# Reading a nanobody interface on a thioesterase domain

The starting design is a 116-residue nanobody (VHH) that sits across several strands and adjoining loops of its target, a thioesterase domain-containing protein from Lactobacillaceae. All structures and binding outcomes here are computed predictions, not measurements.

Target sequence: MNLLEELNIKIEHSTSQKTIISLKVSDVIKQPYGFVHGGINAVLAETAASIAANCVAPDGQIAIGASVNTNHLTPVSYGVLKAIAHPIHIGGSLQVWQVEIFQFPLHKLSSTSVVTTVFHAAPK

Starting design: QLQLVESGGGLVQAGGSLRLSCTASGSTIGMGWFRQGPGKEREFVAYIDFILGYTYYADSVKGRFTISRDNAKNTLYLQMNSLKSEDTAVYYCAALEPGAGIELVWGKGTRVTVSS

This is the structural model for those sequences.
């Protein structure tokens, strides 16, 4: 079982130009004071960017994360986190993504991230 | 262009019940209800997320309102029980299309008036 399966992250839409994933806020992803742990925003940002990048990965290769820079803007305690990834740059070996995460249904911007992905030989 | 058509609004006495309906013209990944009372901002009422399968309610309506969906008819319902004068509002259906992210499509609204 992988992290996406364990957290029940759902892919709503997946193209290199727009990738949308969602995650229900549950107790397992909360820090002790009842807000979603800030690290979850980084997990979602890297996941959305990697899915988007894998839409353009060459045959035999996969996209993997090289860096994640996340600003945590508004704390979240319930609902759904929706991460939306768009390309900043799609190069032959390196891609850069803008990822915004919103709390739904209230439409509050939870975080914004810049993610760099690189192509790597796919595992067997 | 997704279209949403609401029905079921009207005048009802306090303590009474009313059922709102909203039919969508195309595919949706979630649907819900918002309302706007006199002199107030539009507020969240209830929502069903079809991807994650969860239902959300505003605290002010919990236990009194029930949101449900008939997939075959592409129709969303809001059963409103134990109505109060504070529930008087224009009720708007809202929906997400596949790939929309967070951008809701809105219906025209249906008026609910709760009299004492």
């Amino acid at each position: 079982m992988n992290l996406l399966e364990e957290l029940n992250i759902k892919i709503e839409h997946s193209t290199s130009q727009k990738t949308i994933i969602s995650l229900k806020v549950s107790d397992v992803i909360k820090q002790p004071y009842g807000f979603v742990h800030g690290g979850i925003n980084a997990v979602l940002a890297e996941t959305a960017a990697s899915i988007a990048a894998n839409c353009v990965a060459p045959d035999g290769q996969i996209a993997i994360g090289a860096s994640v820079n996340t600003n945590h803007l508004t704390p979240v305690s319930y609902g759904v986190l929706k991460a939306i990834a768009h390309p900043i740059h799609i190069g032959g070996s390196l891609q850069v993504w803008q990822v915004e995460i919103f709390q739904f249904p209230l439409h509050k911007l939870s975080s914004t991230s810049v993610v760099t992905t690189v192509f790597h030989a796919a595992p067997k | 262009q997704l279209q949403l058509v609401e029905s079921g609004g009207g005048l009802v006495q306090a303590g009474g019940s009313l059922r709102l309906s909203c039919t969508a013209s195309g595919s949706t990944i979630g649907m819900g209800w918002f309302r706007q009372g006199p002199g107030k901002e539009r507020e969240f009422v209830a929502y069903i997320d079809f991807i994650l399968g969860y239902t959300y309610y505003a605290d002010s309506v919990k236990g009194r309102f029930t949101i449900s969906r008939d997939n075959a008819k592409n129709t969303l319902y809001l059963q409103m029980n134990s109505l109060k004068s504070e529930d008087t509002a224009v009720y708007y259906c809202a929906a997400l299309e596949p790939g929309a992210g967070i951008e809701l499509v809105w219906g025209k609204g249906t008026r609910v008036t709760v009299s004492s």

Numbering is sequential along each chain, with no antibody scheme. Binder residues 49 to 56 face target Lys10, Glu12, Lys24, Gly79 and Val80. Binder Tyr47, Leu96, Ile102 and Leu104 gather around target Phe104. Each step edits the template, meaning the best design so far.

## 1. p.Tyr54Gln/p.Tyr56Arg/p.Leu96His

Binder Tyr54 rests on target Lys24, Tyr56 on Gly79 and Val80, and Leu96 on Phe104. Replacing them with glutamine, arginine and histidine is expected to weaken binding greatly. No reliable pose emerges, so the contacts cannot show which edit is responsible. The template stays.

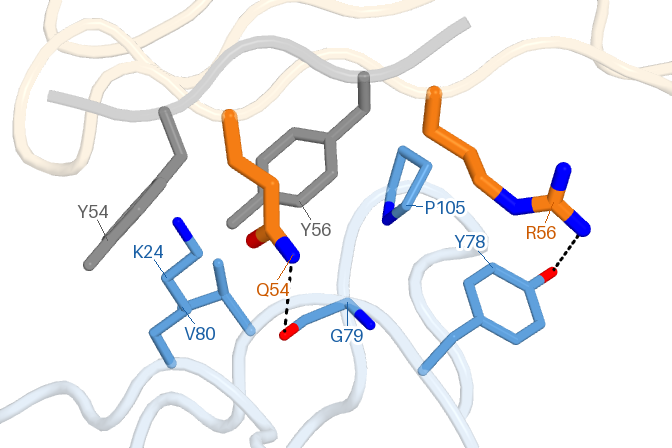
The edits p.Tyr54Gln/p.Tyr56Arg near target Lys24, Tyr78, Gly79 and Val80, with old side chains gray, new ones orange and target residues blue. Here and below, any dashes link polar atoms that lie close in one sampled model; the text follows the consensus of the predictions, so the two can differ.

## 2. p.Ile29Tyr

Binder Ile29 only grazes target Glu12. Consider p.Ile29Tyr, which is predicted to leave binding about the same. The tyrosine lies against Glu12 and hydrogen-bonds to its backbone, while binder Asp49 gains a salt bridge to target Lys82. Extra contacts evidently need not bring a net gain, and the edit is dropped.

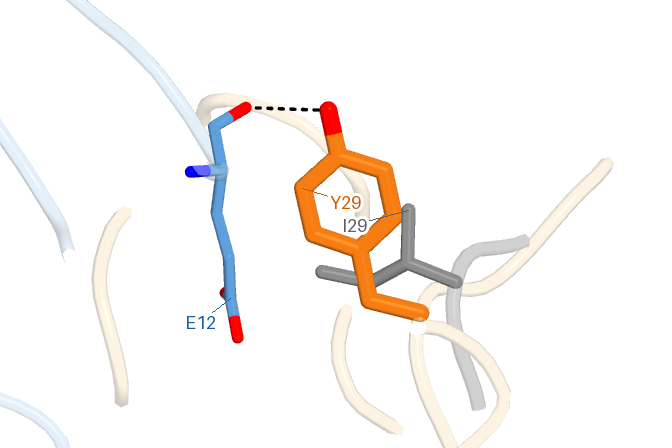
The edit p.Ile29Tyr beside target Glu12.

## 3. p.Ile102Trp

Binder Ile102 nestles among target Lys82, Ile84, Phe102, Phe104 and His107, with a backbone hydrogen bond to His107. After p.Ile102Trp, predicted binding deteriorates. The binder can no longer be placed with confidence, perhaps because the indole is too bulky for this spot. Isoleucine stays.

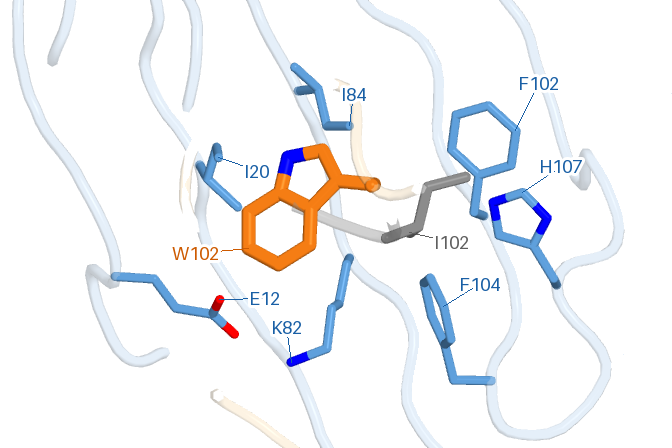
The edit p.Ile102Trp among target Lys82, Ile84, Phe102, Phe104 and His107.

## 4. p.Tyr54Glu

Binder Tyr54 leans on target Lys24. According to the prediction, p.Tyr54Glu makes the binder far better at holding the target. Glutamate keeps that contact and adds a salt bridge, while binder Tyr56 gains a hydrogen bond to the backbone of target Gly79. Pairing the lysine's positive charge probably explains the gain. This variant becomes the template.

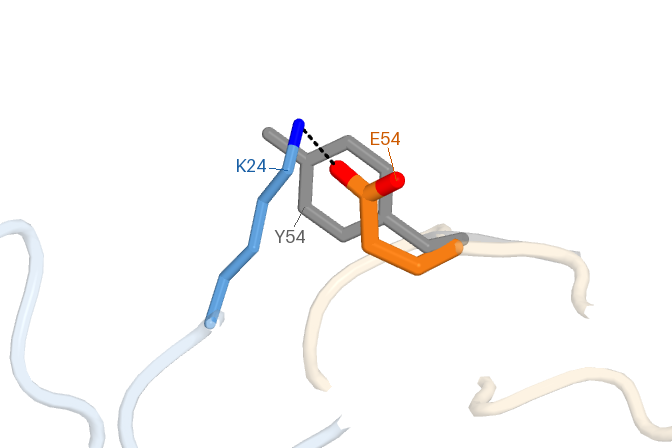
The edit p.Tyr54Glu beside target Lys24.

## 5. p.Glu54Asp

Binder Glu54 now pairs with target Lys24. For p.Glu54Asp, the computed verdict is unfavorable. The salt bridge survives, but binder Tyr47 leaves target Phe104 and binder Asp49 moves away from target Glu12. Aspartate is one methylene shorter, so reaching the lysine may shift the whole binder. Glutamate stays.

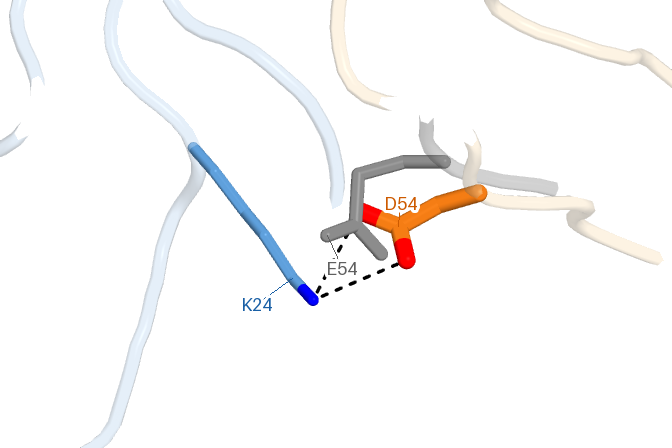
The edit p.Glu54Asp beside target Lys24.

## 6. p.Gly99Ser

Binder Gly99 hydrogen-bonds through its backbone to target Lys18. The edit p.Gly99Ser is expected to leave binding much as it is. Serine keeps the bond and touches target His13. Elsewhere, gains such as binder Asp49 pairing with target Lys82 may offset binder Ile102 losing its packing against target His107. The template is unchanged.

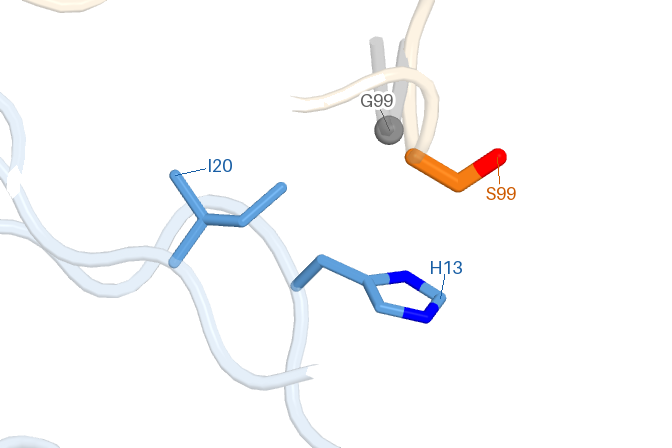
The edit p.Gly99Ser near target His13 and Ile20.

## 7. p.Ile102Asp

Binder Ile102 sits on the largely nonpolar patch between target Lys82 and His107. Consider p.Ile102Asp, which is predicted to improve binding. Aspartate still contacts target Ile84, Phe102 and Phe104, keeps the backbone bond to His107, and adds a side-chain hydrogen bond to it. Binder Leu96 now meets target Lys82. The new bond may repay the cost of putting a charge here. Asp102 joins the template.

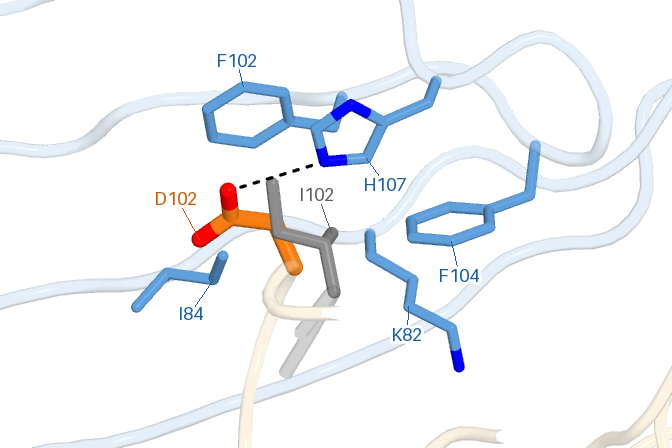
The edit p.Ile102Asp among target Lys82, Ile84, Phe102, Phe104 and His107.

## 8. p.Ile51Ser

Binder Ile51 lies against target Lys10 and Glu12. After p.Ile51Ser, modelled binding deteriorates. Serine hydrogen-bonds to Glu12 but gives up Lys10, and binder Asp102 loses target Phe104. On this template, the lost packing seems to outweigh the bond, and the edit is set aside.

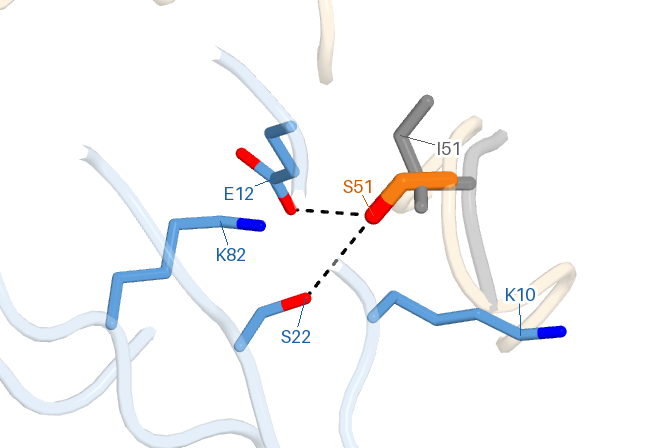
The edit p.Ile51Ser near target Lys10, Glu12, Ser22 and Lys82.

## 9. p.Ala100Leu

Binder Ala100 just brushes target Lys18 and Ile20. According to the prediction, p.Ala100Leu makes the binder far worse at holding the target. The leucine's backbone bonds to Lys18, but binder Asp102 loses target Phe104. The added bulk may displace the loop, though the contacts hardly explain so large a loss. Alanine stays.

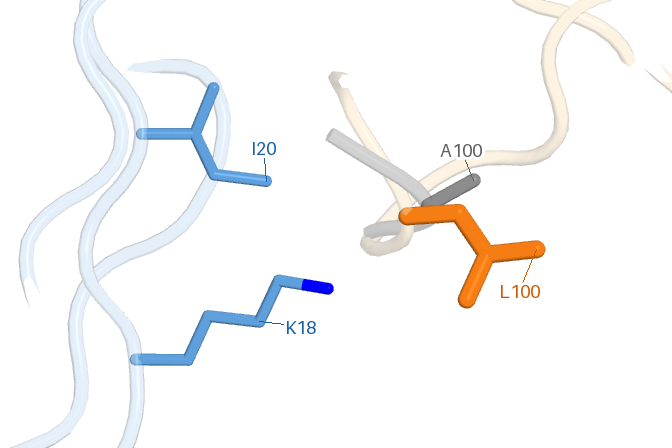
The edit p.Ala100Leu beside target Lys18 and Ile20.

## 10. p.Gly99Ser

Binder Gly99 still bonds to target Lys18, but the template now carries Asp102. Looking at p.Gly99Ser here, the predicted verdict is unfavorable. Serine again keeps the bond and touches target His13, this time with no gains elsewhere. Its effect seems to depend on the rest of the loop. Glycine stays.

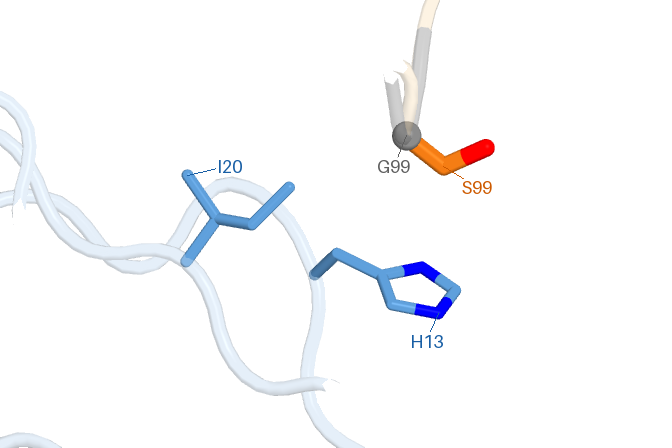
The edit p.Gly99Ser with target His13 and Ile20.

## 11. p.Pro98Ala

Binder Pro98 has no lasting contact with the target. The edit p.Pro98Ala is expected to weaken binding. Alanine makes none either, while binder Asp102 slips off target Phe104. Proline restricts the backbone and may help position this Asp102-bearing loop. The template stands.

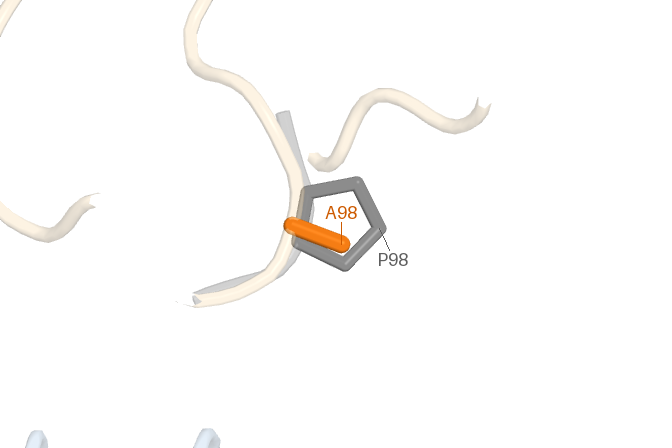
The edit p.Pro98Ala, with no target residue near enough to draw.

## 12. p.Leu104Val

Binder Leu104 presses against target Phe104. Consider p.Leu104Val, which is predicted to worsen binding sharply. No dependable pose results. Valine is also hydrophobic, but it is shorter and branches nearer the backbone, so it may fail to reach the ring. Leucine stays.

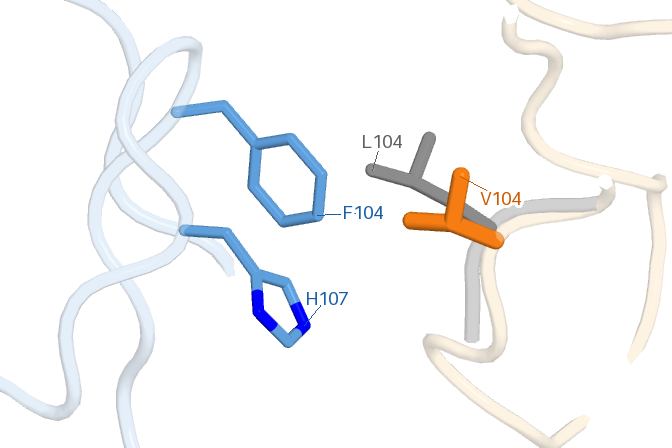
The edit p.Leu104Val, laid onto the earlier design's pose, near target Phe104 and His107.

## 13. p.Glu54Tyr

Binder Glu54 holds its salt bridge to target Lys24. After p.Glu54Tyr, computed binding deteriorates greatly. Tyrosine touches the lysine without pairing its charge, and the binder loses Asp49's contact with target Val80 and Leu52's with target Leu23. This mirrors step 4 and supports the charge explanation. Glutamate stays.

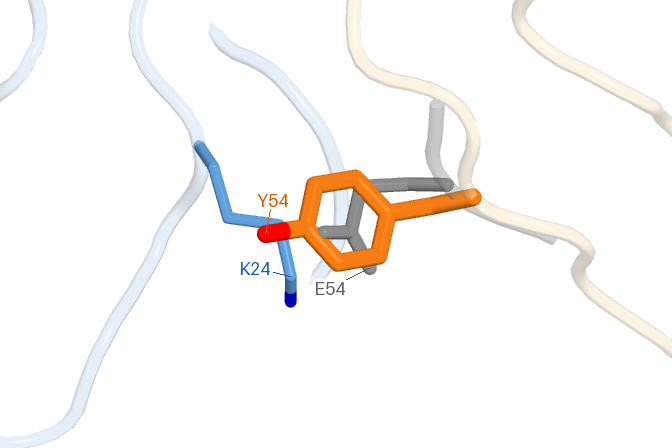
The edit p.Glu54Tyr beside target Lys24.

## 14. p.Ile51Ser/p.Pro98Ala/p.Asp102Ile

Binder Ile51 touches target Lys10 and Glu12, binder Pro98 has no steady partner, and binder Asp102 contacts target Ile84, Phe102, Phe104 and His107. According to the prediction, p.Ile51Ser/p.Pro98Ala/p.Asp102Ile makes the binder better at holding the target, and all three enter the template.

Ser51 hydrogen-bonds to target Glu12, Ala98 skims target Lys18, Ile20 and Ile84, and Ile102 regains target Lys82. Binder Ile29 settles on target Glu12 and Lys82, binder Tyr47 returns to target Phe104, and binder Gly99 releases target Lys18. Two of these edits fare worse alone and the third reverses a gain, so none takes the credit. Together they may let the binder seat differently.

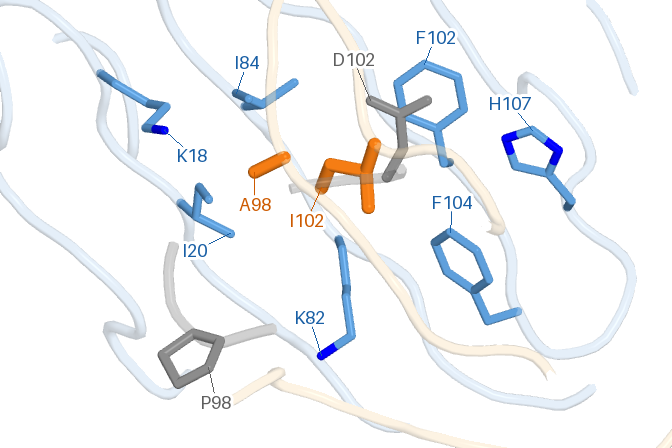
The edits p.Pro98Ala/p.Asp102Ile near target Lys18, Ile20, Lys82, Ile84 and Phe104.

## 15. p.Asp49Thr

Binder Asp49 touches target Val80 and forms a salt bridge with Lys82, but lies near the target's like-charged Glu12. For p.Asp49Thr, the modelled verdict is strongly unfavorable. The pose becomes uncertain; plausibly the salt bridge is worth more than relief from repulsion. Aspartate stays.

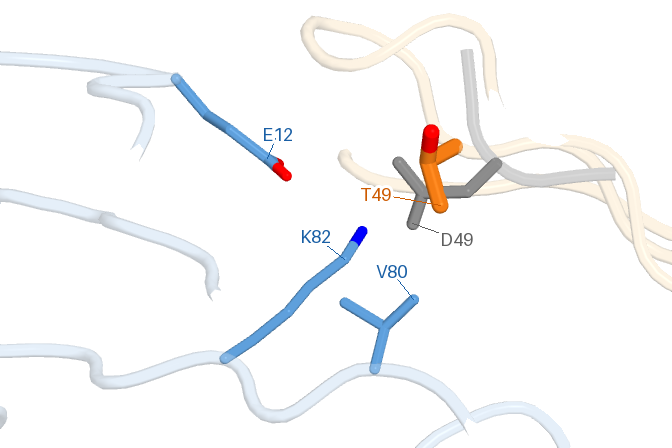
The edit p.Asp49Thr among target Glu12, Val80 and Lys82.

## 16. p.Ile29Lys/p.Ser51Asp/p.Ile102Trp

Binder Ile29 touches target Glu12 and Lys82, binder Ser51 bonds to that glutamate, and binder Ile102 covers the patch around target Ile84. Changing them to lysine, aspartate and tryptophan is expected to weaken binding greatly. No trustworthy pose remains. Asp51 may repel target Glu12, and tryptophan already fares poorly in step 3, but their effects cannot be separated here. None is kept.

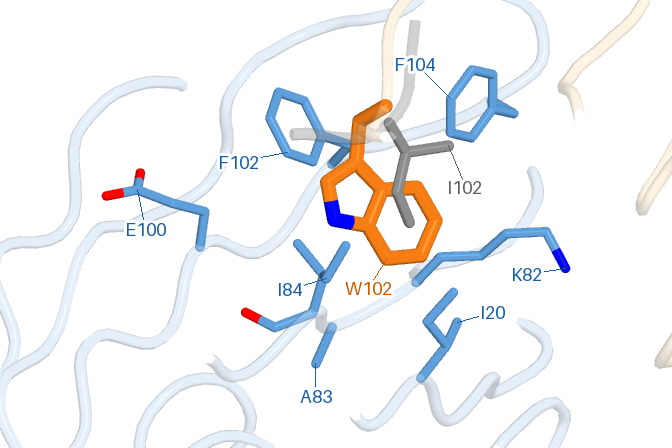
The edit p.Ile102Trp, laid onto the earlier design's pose, near target Ile20, Lys82, Ile84, Phe102 and Phe104.

## What this target wants

The best design comes from step 14. It differs from the start by p.Ile51Ser/p.Tyr54Glu/p.Pro98Ala and is predicted to bind far better, with a confidently modelled interface.

Final design: QLQLVESGGGLVQAGGSLRLSCTASGSTIGMGWFRQGPGKEREFVAYIDFSLGETYYADSVKGRFTISRDNAKNTLYLQMNSLKSEDTAVYYCAALEAGAGIELVWGKGTRVTVSS

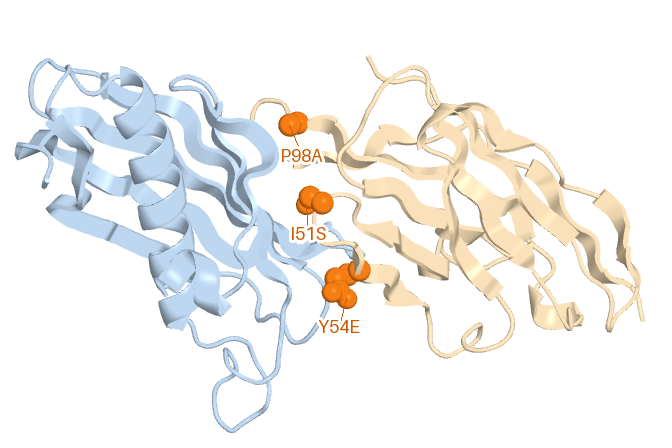
The final complex, with the target pale blue, the binder pale orange and side chains that differ from the start as orange spheres.

The predictions favor acidic binder residues facing the target's lysines: glutamate at 54 for Lys24, in preference to aspartate or tyrosine, and aspartate at 49 for Lys82. They also favor hydrophobic cover for target Phe104, supplied by binder Tyr47, Leu96, Ile102 and Leu104, while binder Leu52 and Tyr56 cover target Val80.

Binder positions 51, 98 and 102 are best chosen together. Aspartate is favored at 102 alongside Ile51 and Pro98, but Ser51, Ala98 and Ile102 do better as a set. Small residues suit binder positions 99 and 100, whose backbones bond to target His86 in the final model. The predictions argue against tryptophan at 102, leucine at 100, shortening Leu104 to valine, and giving up either salt bridge.